User: The site on this DUF86 domain-containing protein from Chloroflexota is mostly helical, with leucines and isoleucines lying among charged and polar side chains. How does an antibody Fv cover the greasy parts while satisfying the polar ones?

Target: MKSTTKLLHDMLNAIEAIEIYALLSYDVFLADEKTQDAIMYNLIILGEAANQISDDFQTKYPEIPWSSIIGTRNIIIHGYDQVKLQIVWDIIEKNLKLLKVDLFKIIHSND

Starting Fv: VH: QVQLVQSGAEVKKPGASVKVSCKASGYDLKDFSIHWVRQAPGQGLEWMGYIDAGKGKTKYNEKFKGKATMTSDTSASTAYMELSSLRSDDTAVYYCAREGDFTRALEYWGQGTTVTVSS VL: DIVMTQSPSTLSASVGDRVTITCKASQSIRYRFAWYQQKPGKAPKLLISDANHLQSGVPSRFSGSGSGTEFTLTISSLQPDDFATYFCQQHYSGTDTFGQGTKLEIK

Backbone model:
């Protein structure tokens, strides 16, 4: 059983891994199935860690889209071949950077 | 593709109740929260609350506690919102909407259900 | 509750004009903010999430800016399809609130 702090770090670590794999362009991402798989795997890790955080803790931070982070994991697990790569890239470019900042603030505030 | 299809228009008398349905397709209802938003005639948008079918949680705008009840049937891929003790000022269009990916912004909307309360 | 105040309430403009609509939050909501477009008889359509993230399929003439308490929606060159009512929304506090709306009309 992982602590909330460990789970928050797991989420951060998954985001950082995705950022490394996505350093290149959208065109490179579309052409490289190994990079796609690595990113998808880390999105699953991210969502699984979020899923293990208690409802009480999630309620303290209602600005975090807990439901859709976890929901995206479920879509990937159950429909990997049907995942739209443009949606994945939009998450990487637009949402993960903001989530990373929020997680860092949450971890810092619990010190 | 994600779609939300709502039940048809309702005409009710004061004191009655109404249950609006919102059938989700293109994703599993358990995976994303469904929000309810109302719009009285000629008025703006008003957030009523949400239901998280996966966790069995609801959150209501305080204004609608005791008036609205949000439920879901995941086997039918359908969310419901029931309004009780209807009054004429409950006349409005009621929308269901789903959050976007990694955002709480409301990306997918039902077509709206008009509820008219008249004597 | 966090109050979202839009200005102006009504805006008259011509095709080709550049317009801005503003929304002010009663307290900081950081970037947890969205813009919606609504045409008569239709459901709202999400235009911009997280203050400045343009949604897929939304024309690039739309842009959003701001953070904290003040936000703007800009349409760089109005088209006939853009005459509608625009709503802002905060989703920071856990109790979402919308602005009162801005009706964009043909001059």
């Amino acid at each position: 059983m992982k602590s909330t702090t460990k789970l928050l770090h797991d989420m951060l670590n998954a985001i950082e891994a995705i950022e490394i794999y996505a350093l290149l362009s959208y065109d490179v991402f579309l052409a490289d199935e190994k990079t796609q798989d690595a990113i998808m795997y880390n999105l699953i890790i991210l969502g699984e860690a979020a899923n293990q955080i208690s409802d009480d803790f999630q309620t303290k931070y209602p600005e975090i889209p807990w439901s859709s982070i976890i929901g995206t994991r479920n879509i990937i697990i159950h429909g990997y071949d049907q995942v739209k790569l443009q949606i994945v890239w939009d998450i990487i470019e637009k949402n993960l950077k903001l989530l990373k900042v929020d997680l860092f603030k949450i971890i810092h505030s619990n010190d | 593709q994600v779609q939300l299809v709502q039940s048809g228009a309702e005409v009710k008398k004061p004191g009655a109740s109404v249950k609006v349905s919102c059938k989700a397709s293109g994703y599993d209802l358990k995976d994303f929260s469904i929000h309810w938003v109302r719009q009285a005639p000629g008025q703006g948008l008003e957030w009523m609350g949400y239901i998280d079918a996966g966790k069995g949680k609801t959150k209501y705008n305080e204004k609608f506690k005791g008036k609205a009840t949000m439920t879901s049937d995941t086997s039918a891929s359908t969310a419901y919102m029931e309004l009780s003790s209807l009054r004429s000022d409950d006349t409005a269009v009621y929308y269901c909407a789903r959050e976007g990916d990694f955002t709480r912004a409301l990306e997918y909307w039902g077509q709206g259900t008009t509820v008219t309360v008249s004597s | 509750d966090i109050v979202m105040t839009q200005s102006p309430s009504t805006l008259s403009a011509s095709v080709g004009d550049r317009v801005t609509i503003t929304c002010k939050a009663s307290q900081s909501i950081r970037y947890r903010f969205a813009w919606y477009q609504q045409k008569p008889g239709k459901a709202p359509k999400l235009l911009i999430s997280d203050a400045n993230h343009l949604q897929s399929g939304v024309p690039s003439r739309f842009s959003g800016s701001g953070s904290g308490t003040e936000f703007t929606l800009t349409i760089s060159s109005l088209q006939p399809d853009d005459f509608a009512t625009y709503f802002c929304q905060q989703h920071y506090s856990g109790t979402d609130t919308f602005g009162q709306g801005t009706k964009l009309e043909i001059k």

Reply: We can compare each mutant with the running best, numbering residues sequentially along each chain. All structures and outcomes here are computed, with no experimental test behind them.

User: What does heavy R104->S do in CDR-H3?

Reply: It is predicted to destabilize the complex greatly. Arginine rests against target P65, whereas serine only grazes target P65 and S68. New contacts elsewhere, with target L43 and E63, do not compensate. Arginine's long aliphatic stem probably supplies packing that serine cannot, and it stays.

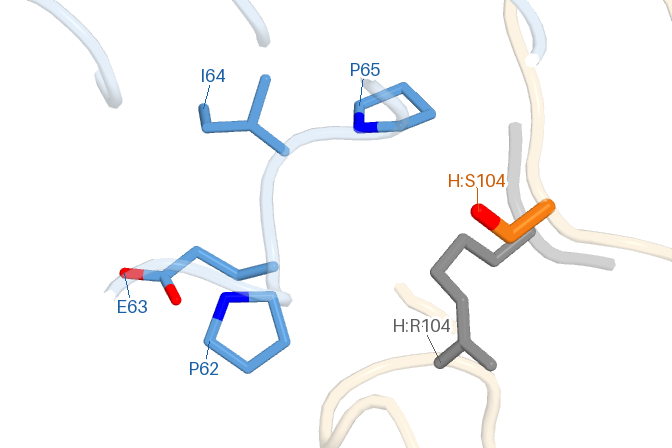
Heavy R104->S beside target P62, E63, I64 and P65, with the old side chain gray, the new one orange and target residues blue. Dashes in these pictures mark polar contacts in a single prediction; the discussion ignores those that don't recur across predictions.

User: And light L54->K, in CDR-L2?

Reply: That is predicted to be harmless, with no gain. The backbone hydrogen bond to target K94 gives way to a glancing contact, suggesting that this bond matters little. Leucine remains.

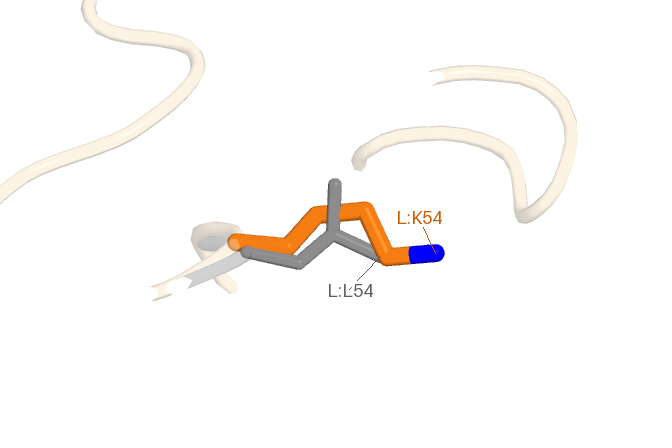
Light L54->K, with no target residue close enough to be drawn.

User: What about light R32->Y in CDR-L1?

Reply: It is a predicted gain and becomes the running best. Arginine forms a salt bridge with target D102 and a hydrogen bond to the backbone of target E63. Tyrosine gives up both, but still lies against E63 and hydrogen-bonds to D102. Its stiffer side chain may span these two acids at a smaller cost in flexibility.

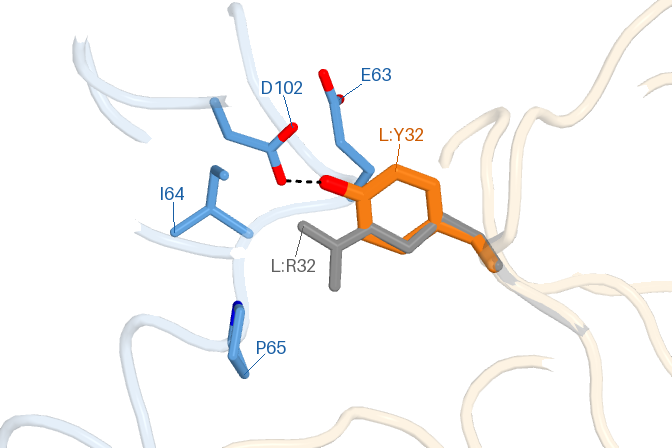
Light R32->Y with target E63, I64, P65 and D102.

User: How does heavy D31->T fare in CDR-H1?

Reply: The prediction is essentially unchanged, so aspartate stays. Both residues touch target G71 and N74 and hydrogen-bond to N74, although threonine lacks the backbone bond to target S67. A small polar group seems sufficient here, charged or not.

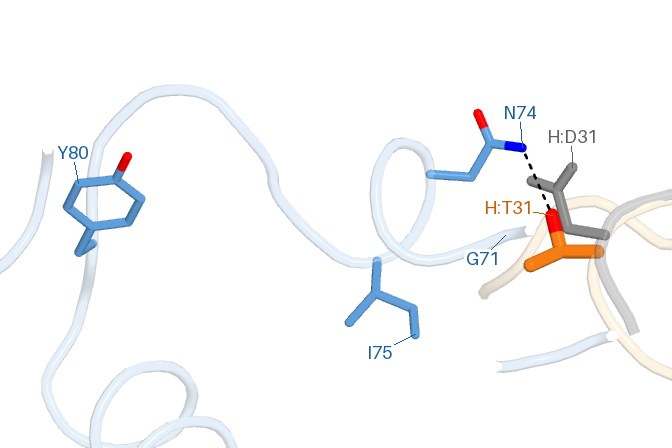
Heavy D31->T near target G71, N74 and I75.

User: Suppose CDR-H3 takes heavy F102->L.

Reply: That is predicted to be harmful. Phenylalanine nestles among target L46, I69, T72, I91, N95, L96 and L99, while its backbone hydrogen-bonds to target S68 and N95. Of these, leucine keeps only the S68 bond and contact with I69, I91 and N95. It is hydrophobic too, but apparently too small to fill the pocket. Phenylalanine is retained.

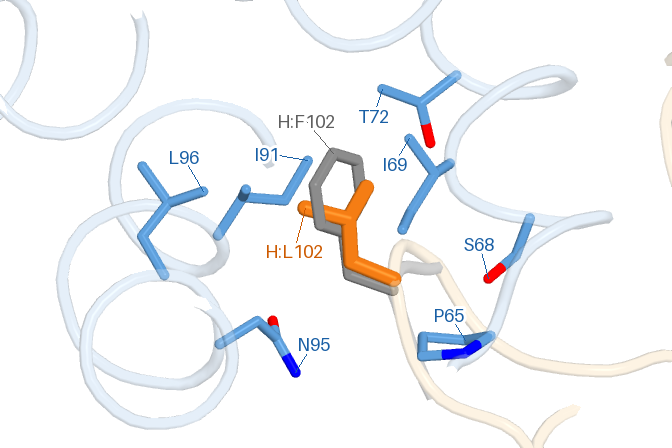
Heavy F102->L among target S68, I69, T72, I91, N95 and L96.

User: What happens with light D50->I in CDR-L2?

Reply: It is predicted to be neutral and is not carried forward. Aspartate hydrogen-bonds to target N95 and touches target L98, while isoleucine leans on both and on target K94. The added packing may offset the lost bond.

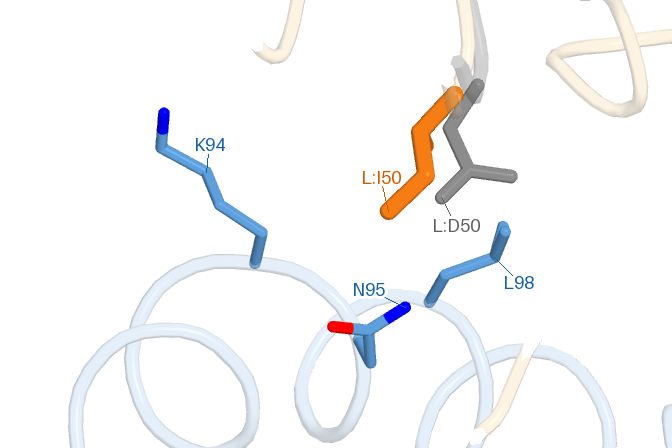
Light D50->I beside target K94, N95 and L98.

User: And light G94->F in CDR-L3?

Reply: This is a predicted loss, so glycine stays. Glycine scarcely reaches target P62. Phenylalanine meets target T59 and P62, and heavy R104 gains a hydrogen bond to the backbone of that proline. The added contacts do not explain the loss, but the loop may need glycine's conformational freedom.

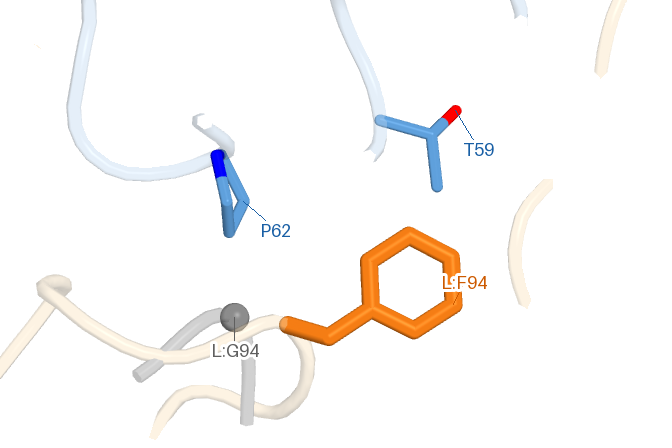
Light G94->F with target T59 and P62.

User: What does light H53->Q do in CDR-L2?

Reply: It is predicted to be harmless, leaving the running best as it is. Histidine both touches and hydrogen-bonds to target K94. Glutamine keeps the contact without the bond, which therefore looks dispensable.

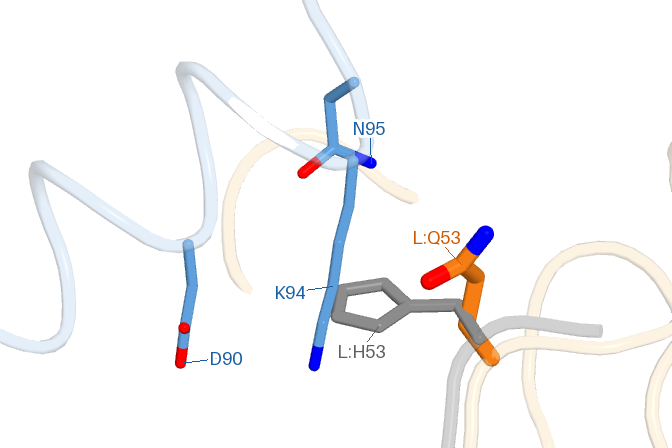
Light H53->Q near target D90, K94 and N95.

User: And light H53->D at the same position?

Reply: Aspartate is predicted to destabilize the complex and is set aside. It too touches target K94 without a hydrogen bond, and it forms no salt bridge. Since glutamine loses the same bond harmlessly, the negative charge is a likelier cause, perhaps through repulsion from nearby target D90.

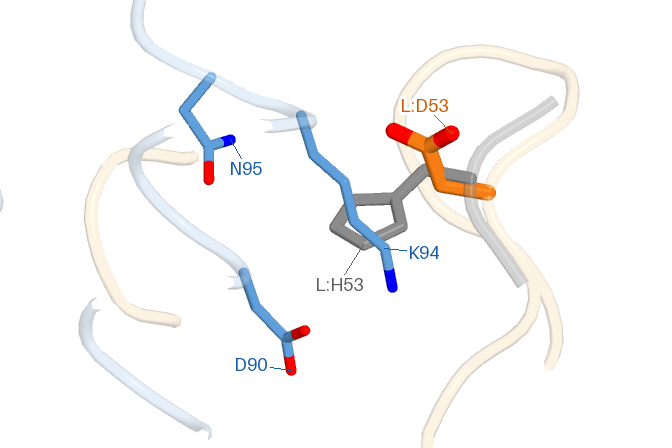
Light H53->D near target D90, K94 and N95.

User: How about heavy D52->Y in CDR-H2?

Reply: Neither gain nor loss is predicted, and aspartate remains. Tyrosine settles against target S67, which aspartate only brushes. Heavy E99 gains a hydrogen bond to that serine as heavy S33 loses one, and contacts with target D55 and I87 lapse. These exchanges plausibly cancel.

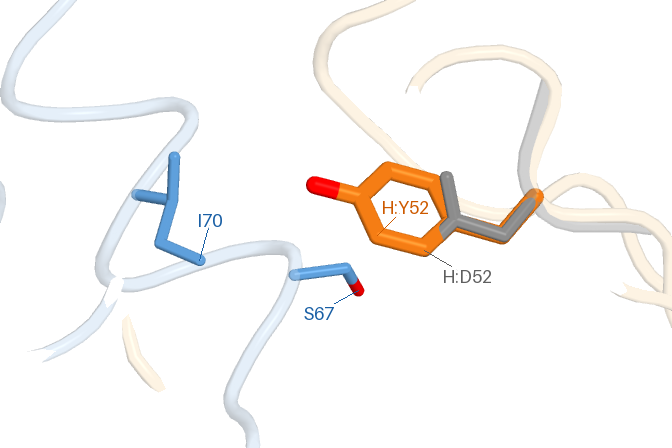
Heavy D52->Y beside target S67 and I70.

User: What comes of heavy E107->L in CDR-H3?

Reply: It is predicted to stabilize the complex, and it joins light R32->Y in the running best. Neither glutamate nor leucine makes lasting contact with the target, so the contacts offer no explanation. Removing the charge might help the loop hold its shape, but that is conjecture.

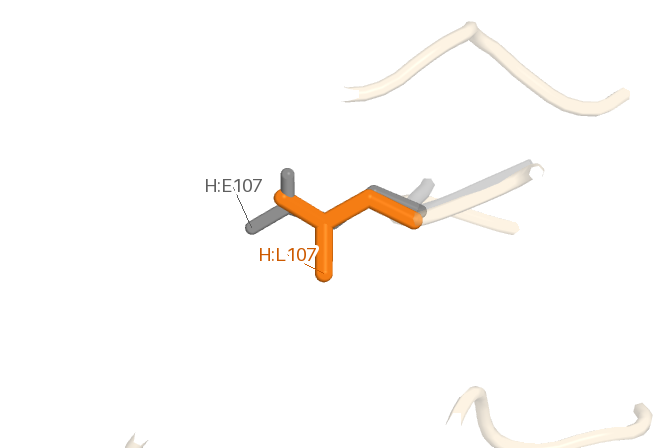
Heavy E107->L, with no target residue near enough to be drawn.

User: Back in CDR-L3, what about light G94->M?

Reply: Methionine is predicted to be harmful and is not kept. It reaches target T59 and P62, where glycine only skims the proline. A flexible side chain thus loses just as the aromatic one does, supporting the idea that this loop prefers glycine or has little room for bulk.

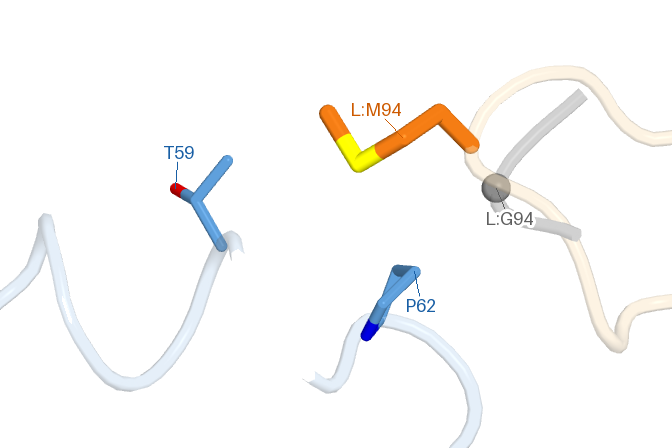
Light G94->M with target T59 and P62.

User: And light H53->N in CDR-L2?

Reply: No appreciable change is predicted, so histidine stays. In the current running best it simply rests on target K94. Asparagine does likewise and adds a hydrogen bond to that lysine's backbone, to no evident benefit. Because asparagine is about the size of aspartate, this again points to charge as aspartate's problem.

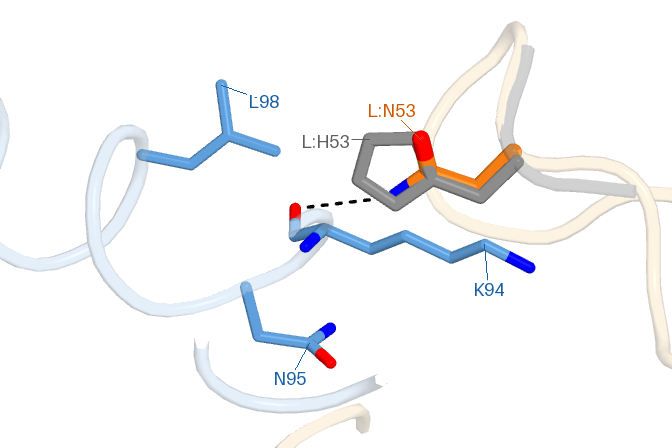
Light H53->N beside target K94, N95 and L98.

User: What does heavy F102->R do in CDR-H3?

Reply: It brings a large predicted loss and is dropped. Phenylalanine fills the mostly hydrophobic pocket, but the arginine mutant cannot be placed reliably on the target, so its contacts are unknown. The cost of burying a charge among leucines and isoleucines is a reasonable explanation.

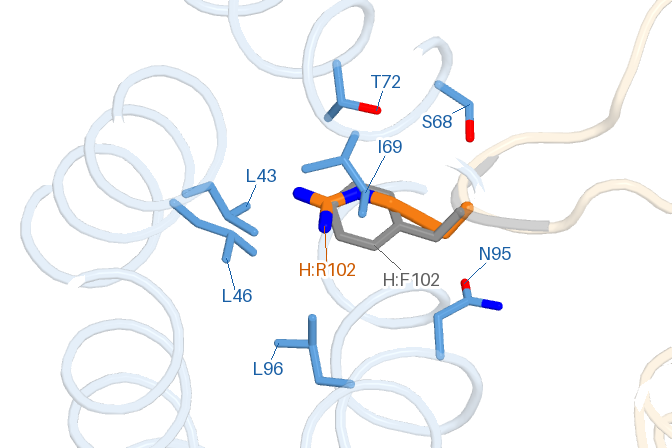
Heavy F102->R with target L43, L46, I69, T72, N95 and L96.

User: And next door, heavy D101->Y?

Reply: That mutation is predicted to be helpful and enters the running best. Both side chains lie against target I87 and I91, while heavy D31 loses its contact with target G71 in the mutant. An aromatic ring probably suits these isoleucines better than a carboxylate, which must shed water to approach them.

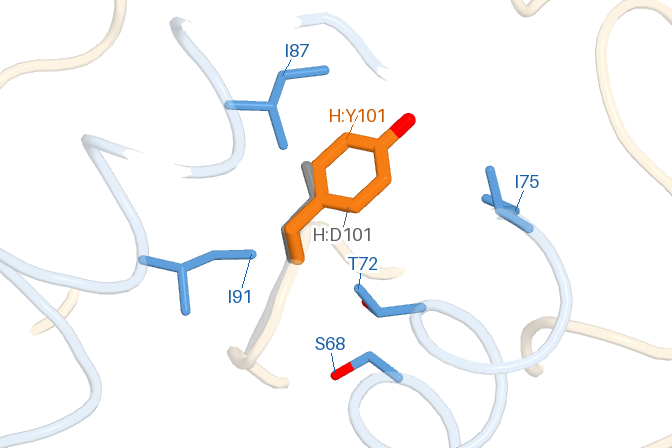
Heavy D101->Y near target T72, I75, I87 and I91.

User: Which design ranks highest overall?

Reply: The one carrying light R32->Y + heavy E107->L + heavy D101->Y. It shows a large predicted gain over the start, and its interface is modelled with confidence.

Its sequence: VH: QVQLVQSGAEVKKPGASVKVSCKASGYDLKDFSIHWVRQAPGQGLEWMGYIDAGKGKTKYNEKFKGKATMTSDTSASTAYMELSSLRSDDTAVYYCAREGYFTRALLYWGQGTTVTVSS VL: DIVMTQSPSTLSASVGDRVTITCKASQSIRYYFAWYQQKPGKAPKLLISDANHLQSGVPSRFSGSGSGTEFTLTISSLQPDDFATYFCQQHYSGTDTFGQGTKLEIK

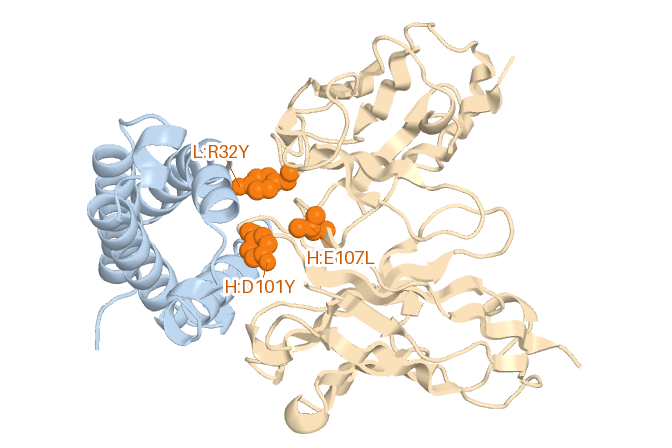
The whole final complex, with the target pale blue, the binder pale orange and side chains that differ from the start as orange spheres.

User: So what does this target want from a binder?

Reply: The predictions favor an interface centered on CDR-H3. That means the ring of heavy F102 in the hydrophobic pocket, tyrosine at heavy 101 against target I87 and I91, and the long side chain of heavy R104 over target P65. They also favor tyrosine at light 32, linking target E63 and D102, and leucine over glutamate at heavy 107, which has no steady target contact.

Heavy 31 and 52 and light 50 and 54 tolerate the mutations tried without a predicted gain, and light 53 accepts neutral amides. The changes predicted to be harmful, and so best avoided, are a smaller or charged residue at heavy 102, a short one at heavy 104, an acid at light 53, and bulk in place of light G94.